The target is Holliday junction resolvase from the TACK group.

Target sequence: MNRQYARGRAYEYKALIKLREEGWLAQRSAASHSPIDIFAGKGAQTVLIQIKSGKARVKEADRQVLREWAQAFNAKAEIWHFQKRKAISVELVFP

Starting binder sequence: SEEERQYRENYRAARRKGAAFLERLVRRGEITEEEAEEMLEEIMRLLYRFRRRALEEMERERRQ

A model of the two together, with the target as the first chain:
Amino acid sequence: MNRQYARGRAYEYKALIKLREEGWLAQRSAASHSPIDIFAGKGAQTVLIQIKSGKARVKEADRQVLREWAQAFNAKAEIWHFQKRKAISVELVFP
Amino acid sequence: SEEERQYRENYRAARRKGAAFLERLVRRGEITEEEAEEMLEEIMRLLYRFRRRALEEMERERRQ
């Protein structure tokens, strides 16, 4: 198993745990061509989450794609940034 | 209730807008029609589950 792939999967599970501890229903996306890694729901709120690991930069074009998905599905969009030994950084992308 | 109406309206709007959005991706050659159908159904199934869970929690809270 590629170390980068295994680390990314571990971050997704960590995000699911945090979401569920905060009262969200949360599930990993099965779609291979989707920019969405996790779907979360609580009350009337739906959030589409993309997981980013390491120091990789998120381009504005990538943010715009995520905004389009969120607008289409009447949801919020967030990017959750994981770095080694750092607290999770959550970036609100839409609205 | 007002919240039940809001959930139904959100679900219907998301299906309409989501389907239209995914069809645009098909026309742009970014995904196939089959992939669009699979993605739409996956997302709508999840939104339905979220709506059902939220309504059940509200009903439980009203009874307590």

Every structure here, and every verdict on whether binding rises, falls or holds, comes from computation rather than measurement.

What does Y7V+G18F+F50W+R53W do to the starting design, the first parent? The binder's Phe50 lies across the target's Leu25, Phe39, Ala40, Gly41 and Thr46, and Arg53 meets Leu25, while Tyr7 and Gly18 only graze the target. The variant is predicted to bind far worse. It has no reliable pose; the added aromatic bulk may crowd the interface.

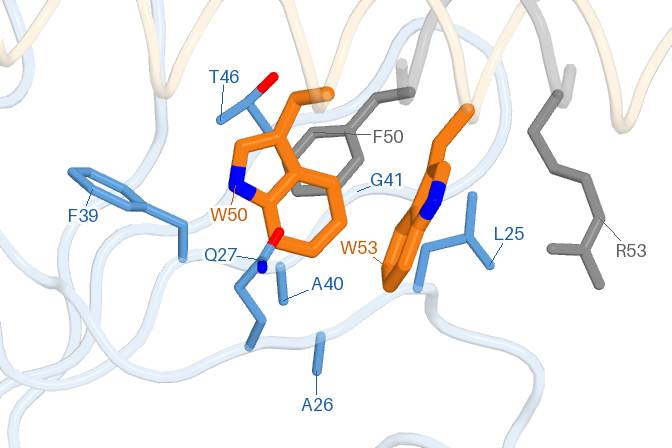
F50W and R53W near the target's Leu25 and Phe39, with old side chains gray, new ones orange and target residues blue. Only one of the repeated predictions is pictured each time, with dashes for its possible hydrogen bonds; the text counts only contacts that most of the models share.

How does I43Q+F50G fare? Besides Phe50, this changes the binder's Ile43, which nestles among the target's Phe39, Trp69 and Phe73. Predicted affinity is much lower, and the complex cannot be modelled with confidence. Glutamine probably suits those rings poorly, and glycine can loosen a helix.

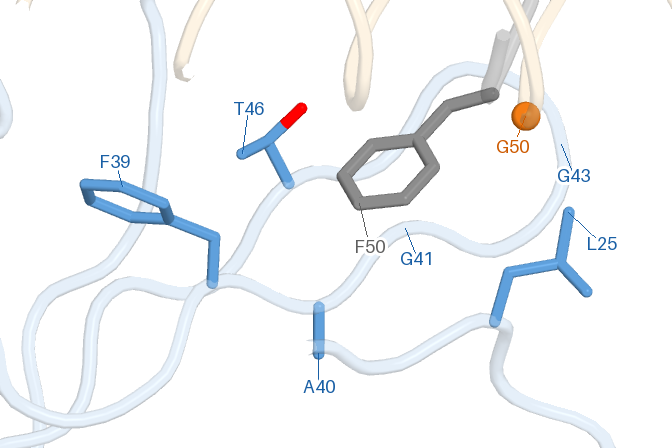
F50G beside the target's Leu25, Phe39 and Gly41.

What about E35Q+E42Y+L46A+L47E? The binder's Glu35 hydrogen-bonds to the target's His33, and Glu42 to the backbone of Ala30 and Ala31. Leu46 rests on the target's Gln27 and Phe39, and Leu47 on Thr46. This design underperforms badly in silico. No dependable pose emerges, perhaps because polar and nonpolar contacts are disturbed together.

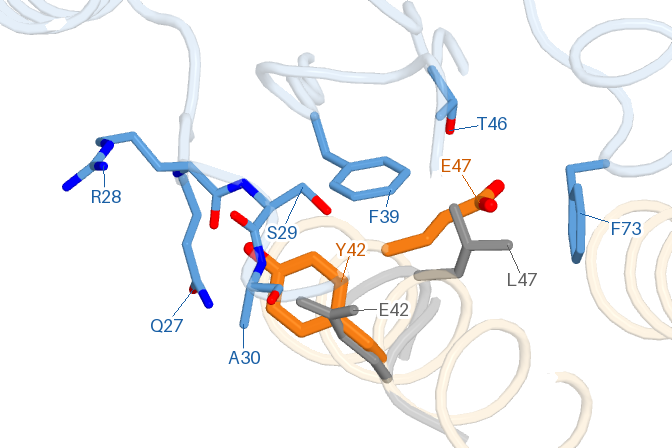
E42Y and L47E overlaid on the parent's pose, near the target's Ala30, Phe39 and Thr46.

What happens with F50A alone? It removes the ring on the binder's second helix that covers the target's strands around Leu25 and Gly41. The result is a better predicted binder and becomes the parent. Ala50 touches the target's Gly41 and Lys42, and the binder's Met39 and Glu42 now reach Phe39, though some other contacts lapse. The smaller side chain may let the helix settle closer.

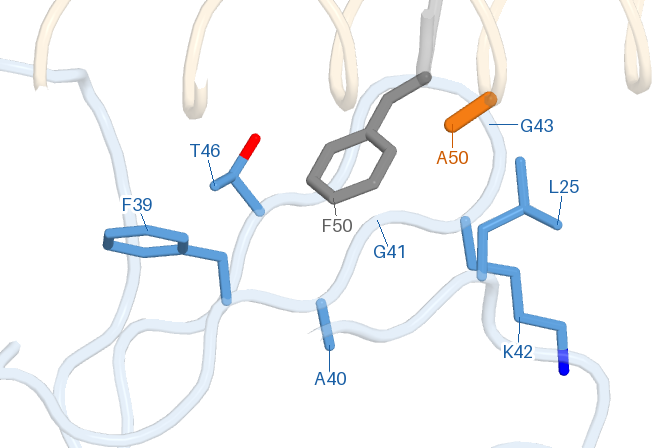
F50A with the target's Phe39, Gly41 and Lys42.

And A50G? This deletes the methyl group that meets the target's Gly41 and Lys42. Predicted affinity drops sharply. Gly50 only skims the target's Gly43, and the binder's distant Glu35 loses its hold on His33. Alanine likely supplies both a close fit and helix stability that glycine lacks.

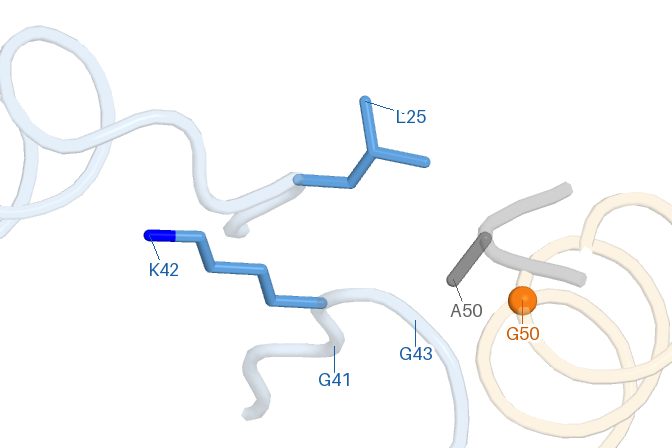
A50G beside the target's Gly41, Lys42 and Gly43.

What comes of L22V+I43R+L46K+A54M? The binder's Leu22 touches the target's Trp69 and Phe73, Ile43 touches Phe39 and Phe73, and Leu46 spans Leu25 and Phe39 through Gly41; Ala54 is peripheral. The variant is a far poorer predicted binder, with no trustworthy pose. Placing positive charges against a nonpolar surface is a plausible cause.

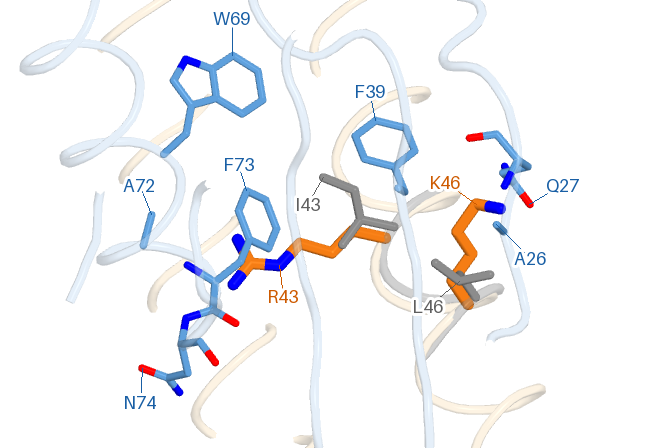
L46K and I43R overlaid on the parent's pose, near the target's Phe39, Trp69 and Phe73.

How does N10M+L46V compare? The binder's Asn10, on the first helix, has no lasting target contact, while Leu46 lies on the strands around Phe39. The pair outperforms the parent in silico and is carried forward. Met10 reaches the target's Ala44, Val46 meets Gln27, Phe39 and Ala40, and the binder's Glu42 gains a hydrogen bond to Ser29. Either the added nonpolar contact or the adjusted fit could be responsible.

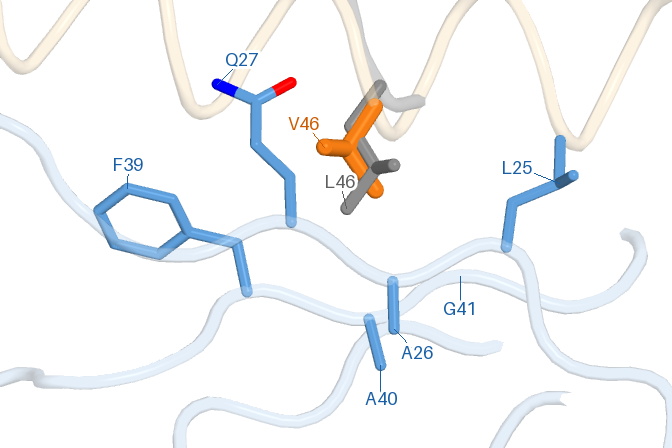
L46V with the target's Gln27, Phe39 and Ala40.

Where does Y7F+F21Y+E42R+A50F lead? The binder's Tyr7 touches the target's Gly43 and Ala44, and Phe21 leans on Glu68, Trp69 and Ala72. Glu42 hydrogen-bonds to the target's Ser29 and Ala30, and Ala50 sits against Gly41 and Lys42. Binding is predicted to be much worse, and the pose is unresolved. Restoring the ring at 50 may undo the earlier gain, and reversing the charge at 42 may add to the cost.

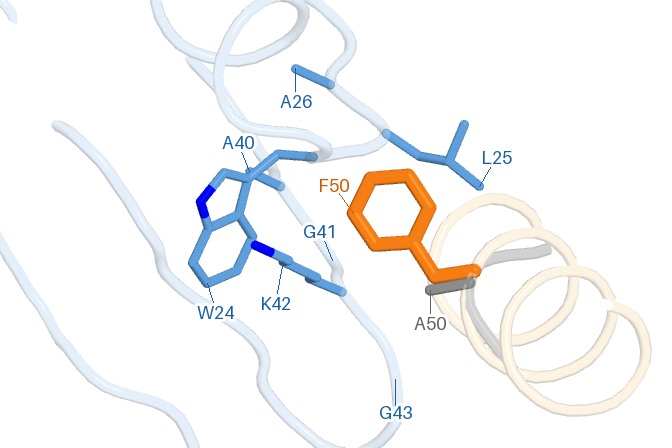
A50F overlaid on the parent's pose, near the target's Leu25, Gly41 and Lys42.

What does F21L+L22Y change? Together, these binder residues cover the target's helix at Glu68, Trp69, Ala72 and Phe73. The variant falls well short of the parent in silico. Leu21 loses the target's Ala72, Tyr22 loses Phe73, and the binder's Tyr7 and Met10 leave Ala44. Moving the ring along by one position seems to reseat the first helix.

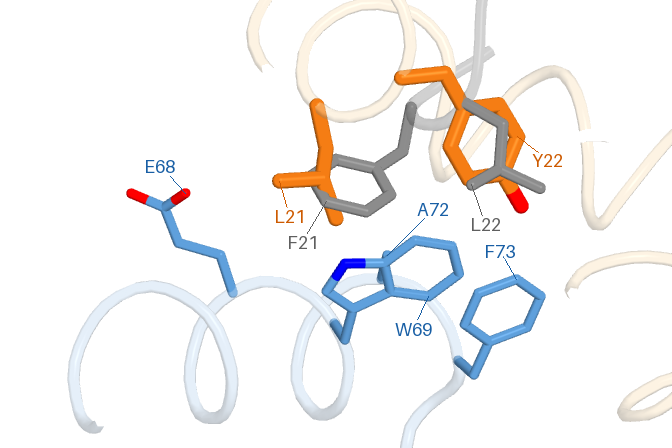
F21L and L22Y against the target's Glu68, Trp69, Ala72 and Phe73.

What is the effect of A14L+V46L+L47K+R49F? The binder's Val46 contacts the target's Gln27, Phe39 and Ala40, and Leu47 contacts Thr46. Ala14 brushes the target around Phe73, and Arg49 near Leu25. Predicted affinity is higher, making this the new parent. Leu14 now presses on the target's Phe73 and Asn74, and Leu46 regains Leu25 and Gly41. Lys47 lies along Phe73 and hydrogen-bonds to Thr46 and the backbone of Phe73 and Asn74, while Phe49 stays marginal. These gains plausibly outweigh the contacts that the binder's Tyr7 and Met10 lose, though no replacement is tested alone.

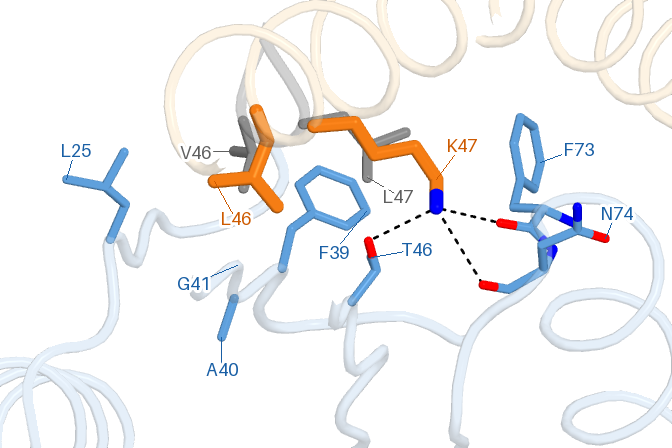
V46L and L47K with the target's Phe39, Thr46, Phe73 and Asn74.

Does F49W matter? The binder's Phe49 has only glancing contact with the target's Leu25. Predicted affinity is about the same, so the parent stays. Trp49 is equally remote, which probably leaves its larger ring little to offer.

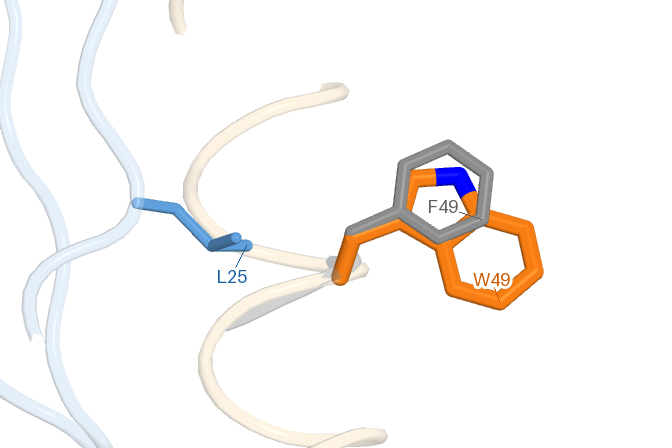
F49W near the target's Leu25.

What follows from R53A? The binder's Arg53 hydrogen-bonds to the backbone of the target's Gly23 and rests against Leu25. The variant ties with the parent in silico and is not kept. Ala53 makes no persistent contact, but a backbone hydrogen bond between the binder's Ala50 and the target's Gly43 may compensate.

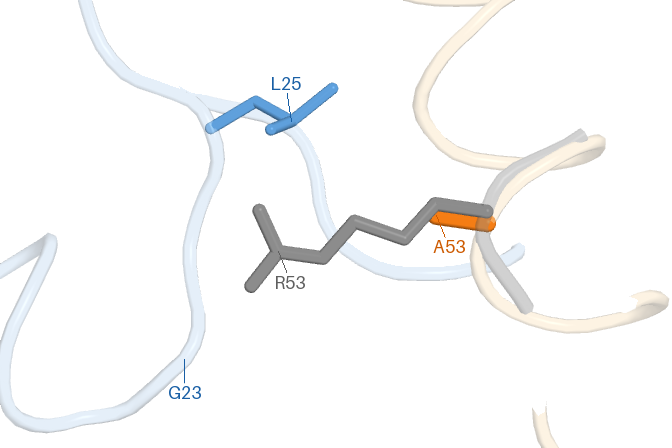
R53A beside the target's Gly23 and Leu25.

How does L40G+F49L turn out? The binder's Leu40 touches the target's Phe73, and Phe49 is at the fringe near Leu25. Predicted binding hardly moves, and the parent remains. Gly40 nearly loses the target's Phe73, but the binder's Met44 moves onto that ring, perhaps covering for it. Leu49 is still marginal.

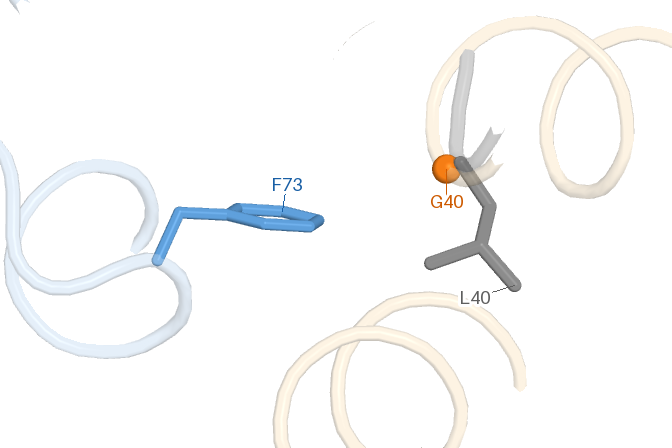
L40G beside the target's Phe73.

What does F21M+E30D+L40Y+R51F bring? The binder's Phe21 spans the target's Glu68, Trp69, Ala72 and Phe73, and Leu40 also meets Phe73; Glu30 and Arg51 scarcely reach the target. This design is predicted to bind much worse. Tyr40 keeps contact with the target's Phe73, but Met21, Leu22 and Lys47 of the binder all lose it. Poorer enclosure of that ring is a likely explanation.

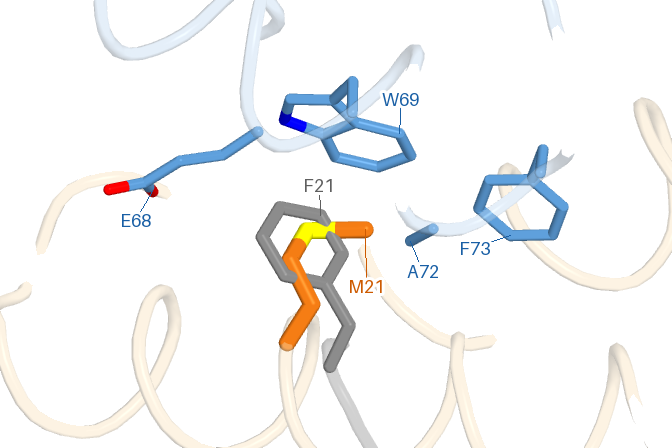
F21M with the target's Glu68, Trp69, Ala72 and Phe73.

What happens with E35A? The binder's Glu35 touches the target's Ala31 and hydrogen-bonds to Ser32 and His33 in the same loop. Predicted affinity is essentially unchanged, and the parent is retained. Ala35 gives up those bonds, while the binder's Glu42 gains one to the backbone of the target's Ala30. Water may satisfy this loop nearly as well as glutamate does.

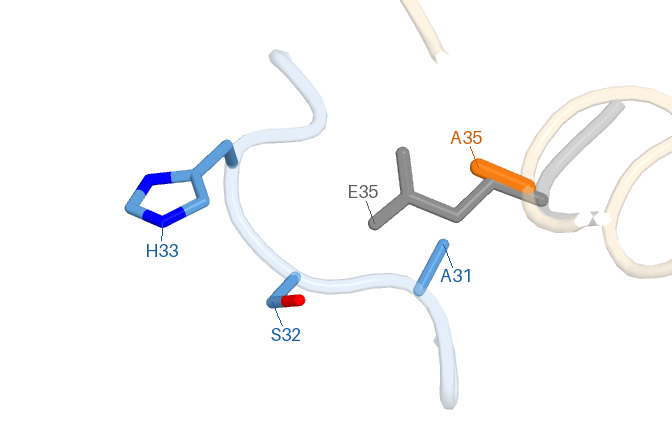
E35A beside the target's Ala31, Ser32 and His33.

How about L46I+A54V? The binder's Leu46 covers the target's Leu25, Phe39, Ala40 and Gly41, and Ala54 just reaches Gly43. The two designs are comparable in silico, so the parent stands. Ile46 trades the target's Gly41 for Ala26, and Val54 remains peripheral. A similar aliphatic side chain apparently serves equally well at 46.

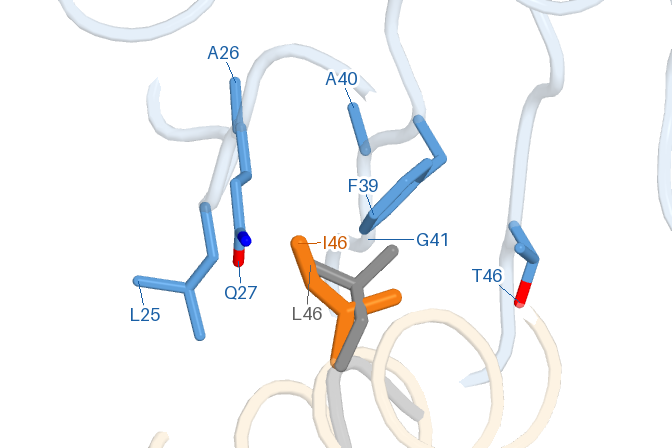
L46I with the target's Leu25, Ala26, Phe39 and Ala40.

What does F21E+E35K+K47Q+R53K do? The binder's Phe21 lies on the target's helix from Glu68 to Phe73, and Glu35 bonds to Ser32 and His33. Lys47 bonds to the target's Thr46, Phe73 and Asn74, and Arg53 to Gly23. The variant underperforms by a wide margin in silico. Glu21 loses the target's Trp69 and Phe73 and brings a like charge close to Glu68, while Lys35, Gln47 and Lys53 all shed hydrogen bonds. Since alanine is tolerated at 35 and 53, suspicion falls mainly on Glu21, and perhaps Gln47.

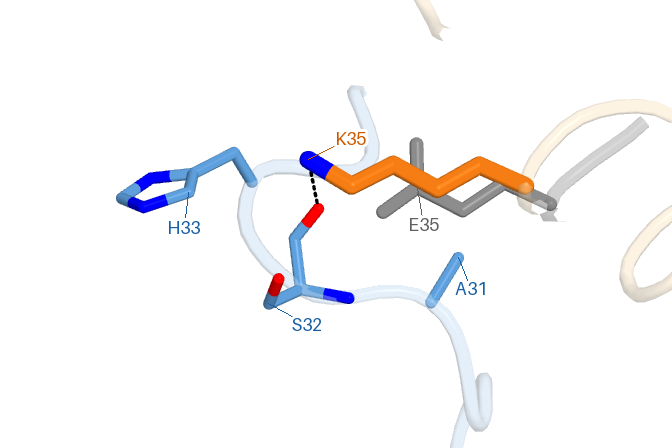
E35K beside the target's Ala31, Ser32 and His33.

The best design carries N10M+A14L+L47K+R49F+F50A. It is predicted to bind far better than the starting design, with a confidently modelled interface.

Final binder sequence: SEEERQYREMYRALRRKGAAFLERLVRRGEITEEEAEEMLEEIMRLKYFARRRALEEMERERRQ

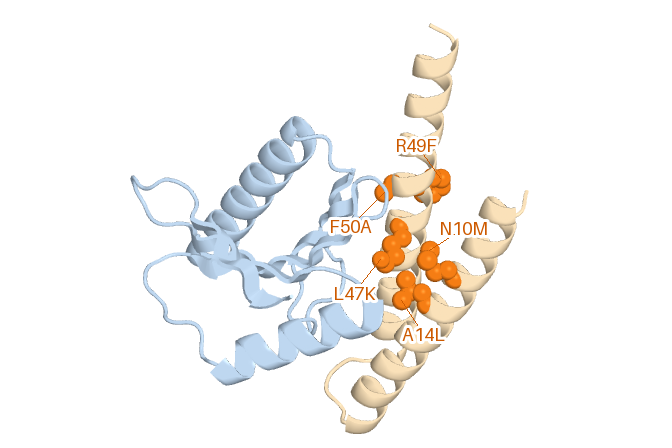
The whole final complex, with the target pale blue, the binder pale orange and side chains that differ from the start as orange spheres.

What does this target want from a binder? The predictions favor nonpolar cover for its Phe39, Trp69 and Phe73, supplied by the binder's Leu14, Phe21, Leu22, Met39 and Ile43. They favor a medium aliphatic residue at binder position 46, and alanine at 50 over either phenylalanine or glycine. Lysine at 47 appears useful, laying its chain along the target's Phe73 while hydrogen-bonding nearby. Binder position 49 is permissive, and the side chains at 35, 40 and 53 can each be trimmed with little predicted cost.

The predictions argue against glycine at binder position 50, polar or charged residues at 43 and 46, and replacing Phe21, particularly with an acid next to the target's Glu68. Only the glycine warning rests on a single replacement; the others are inferred from rounds that change several residues together.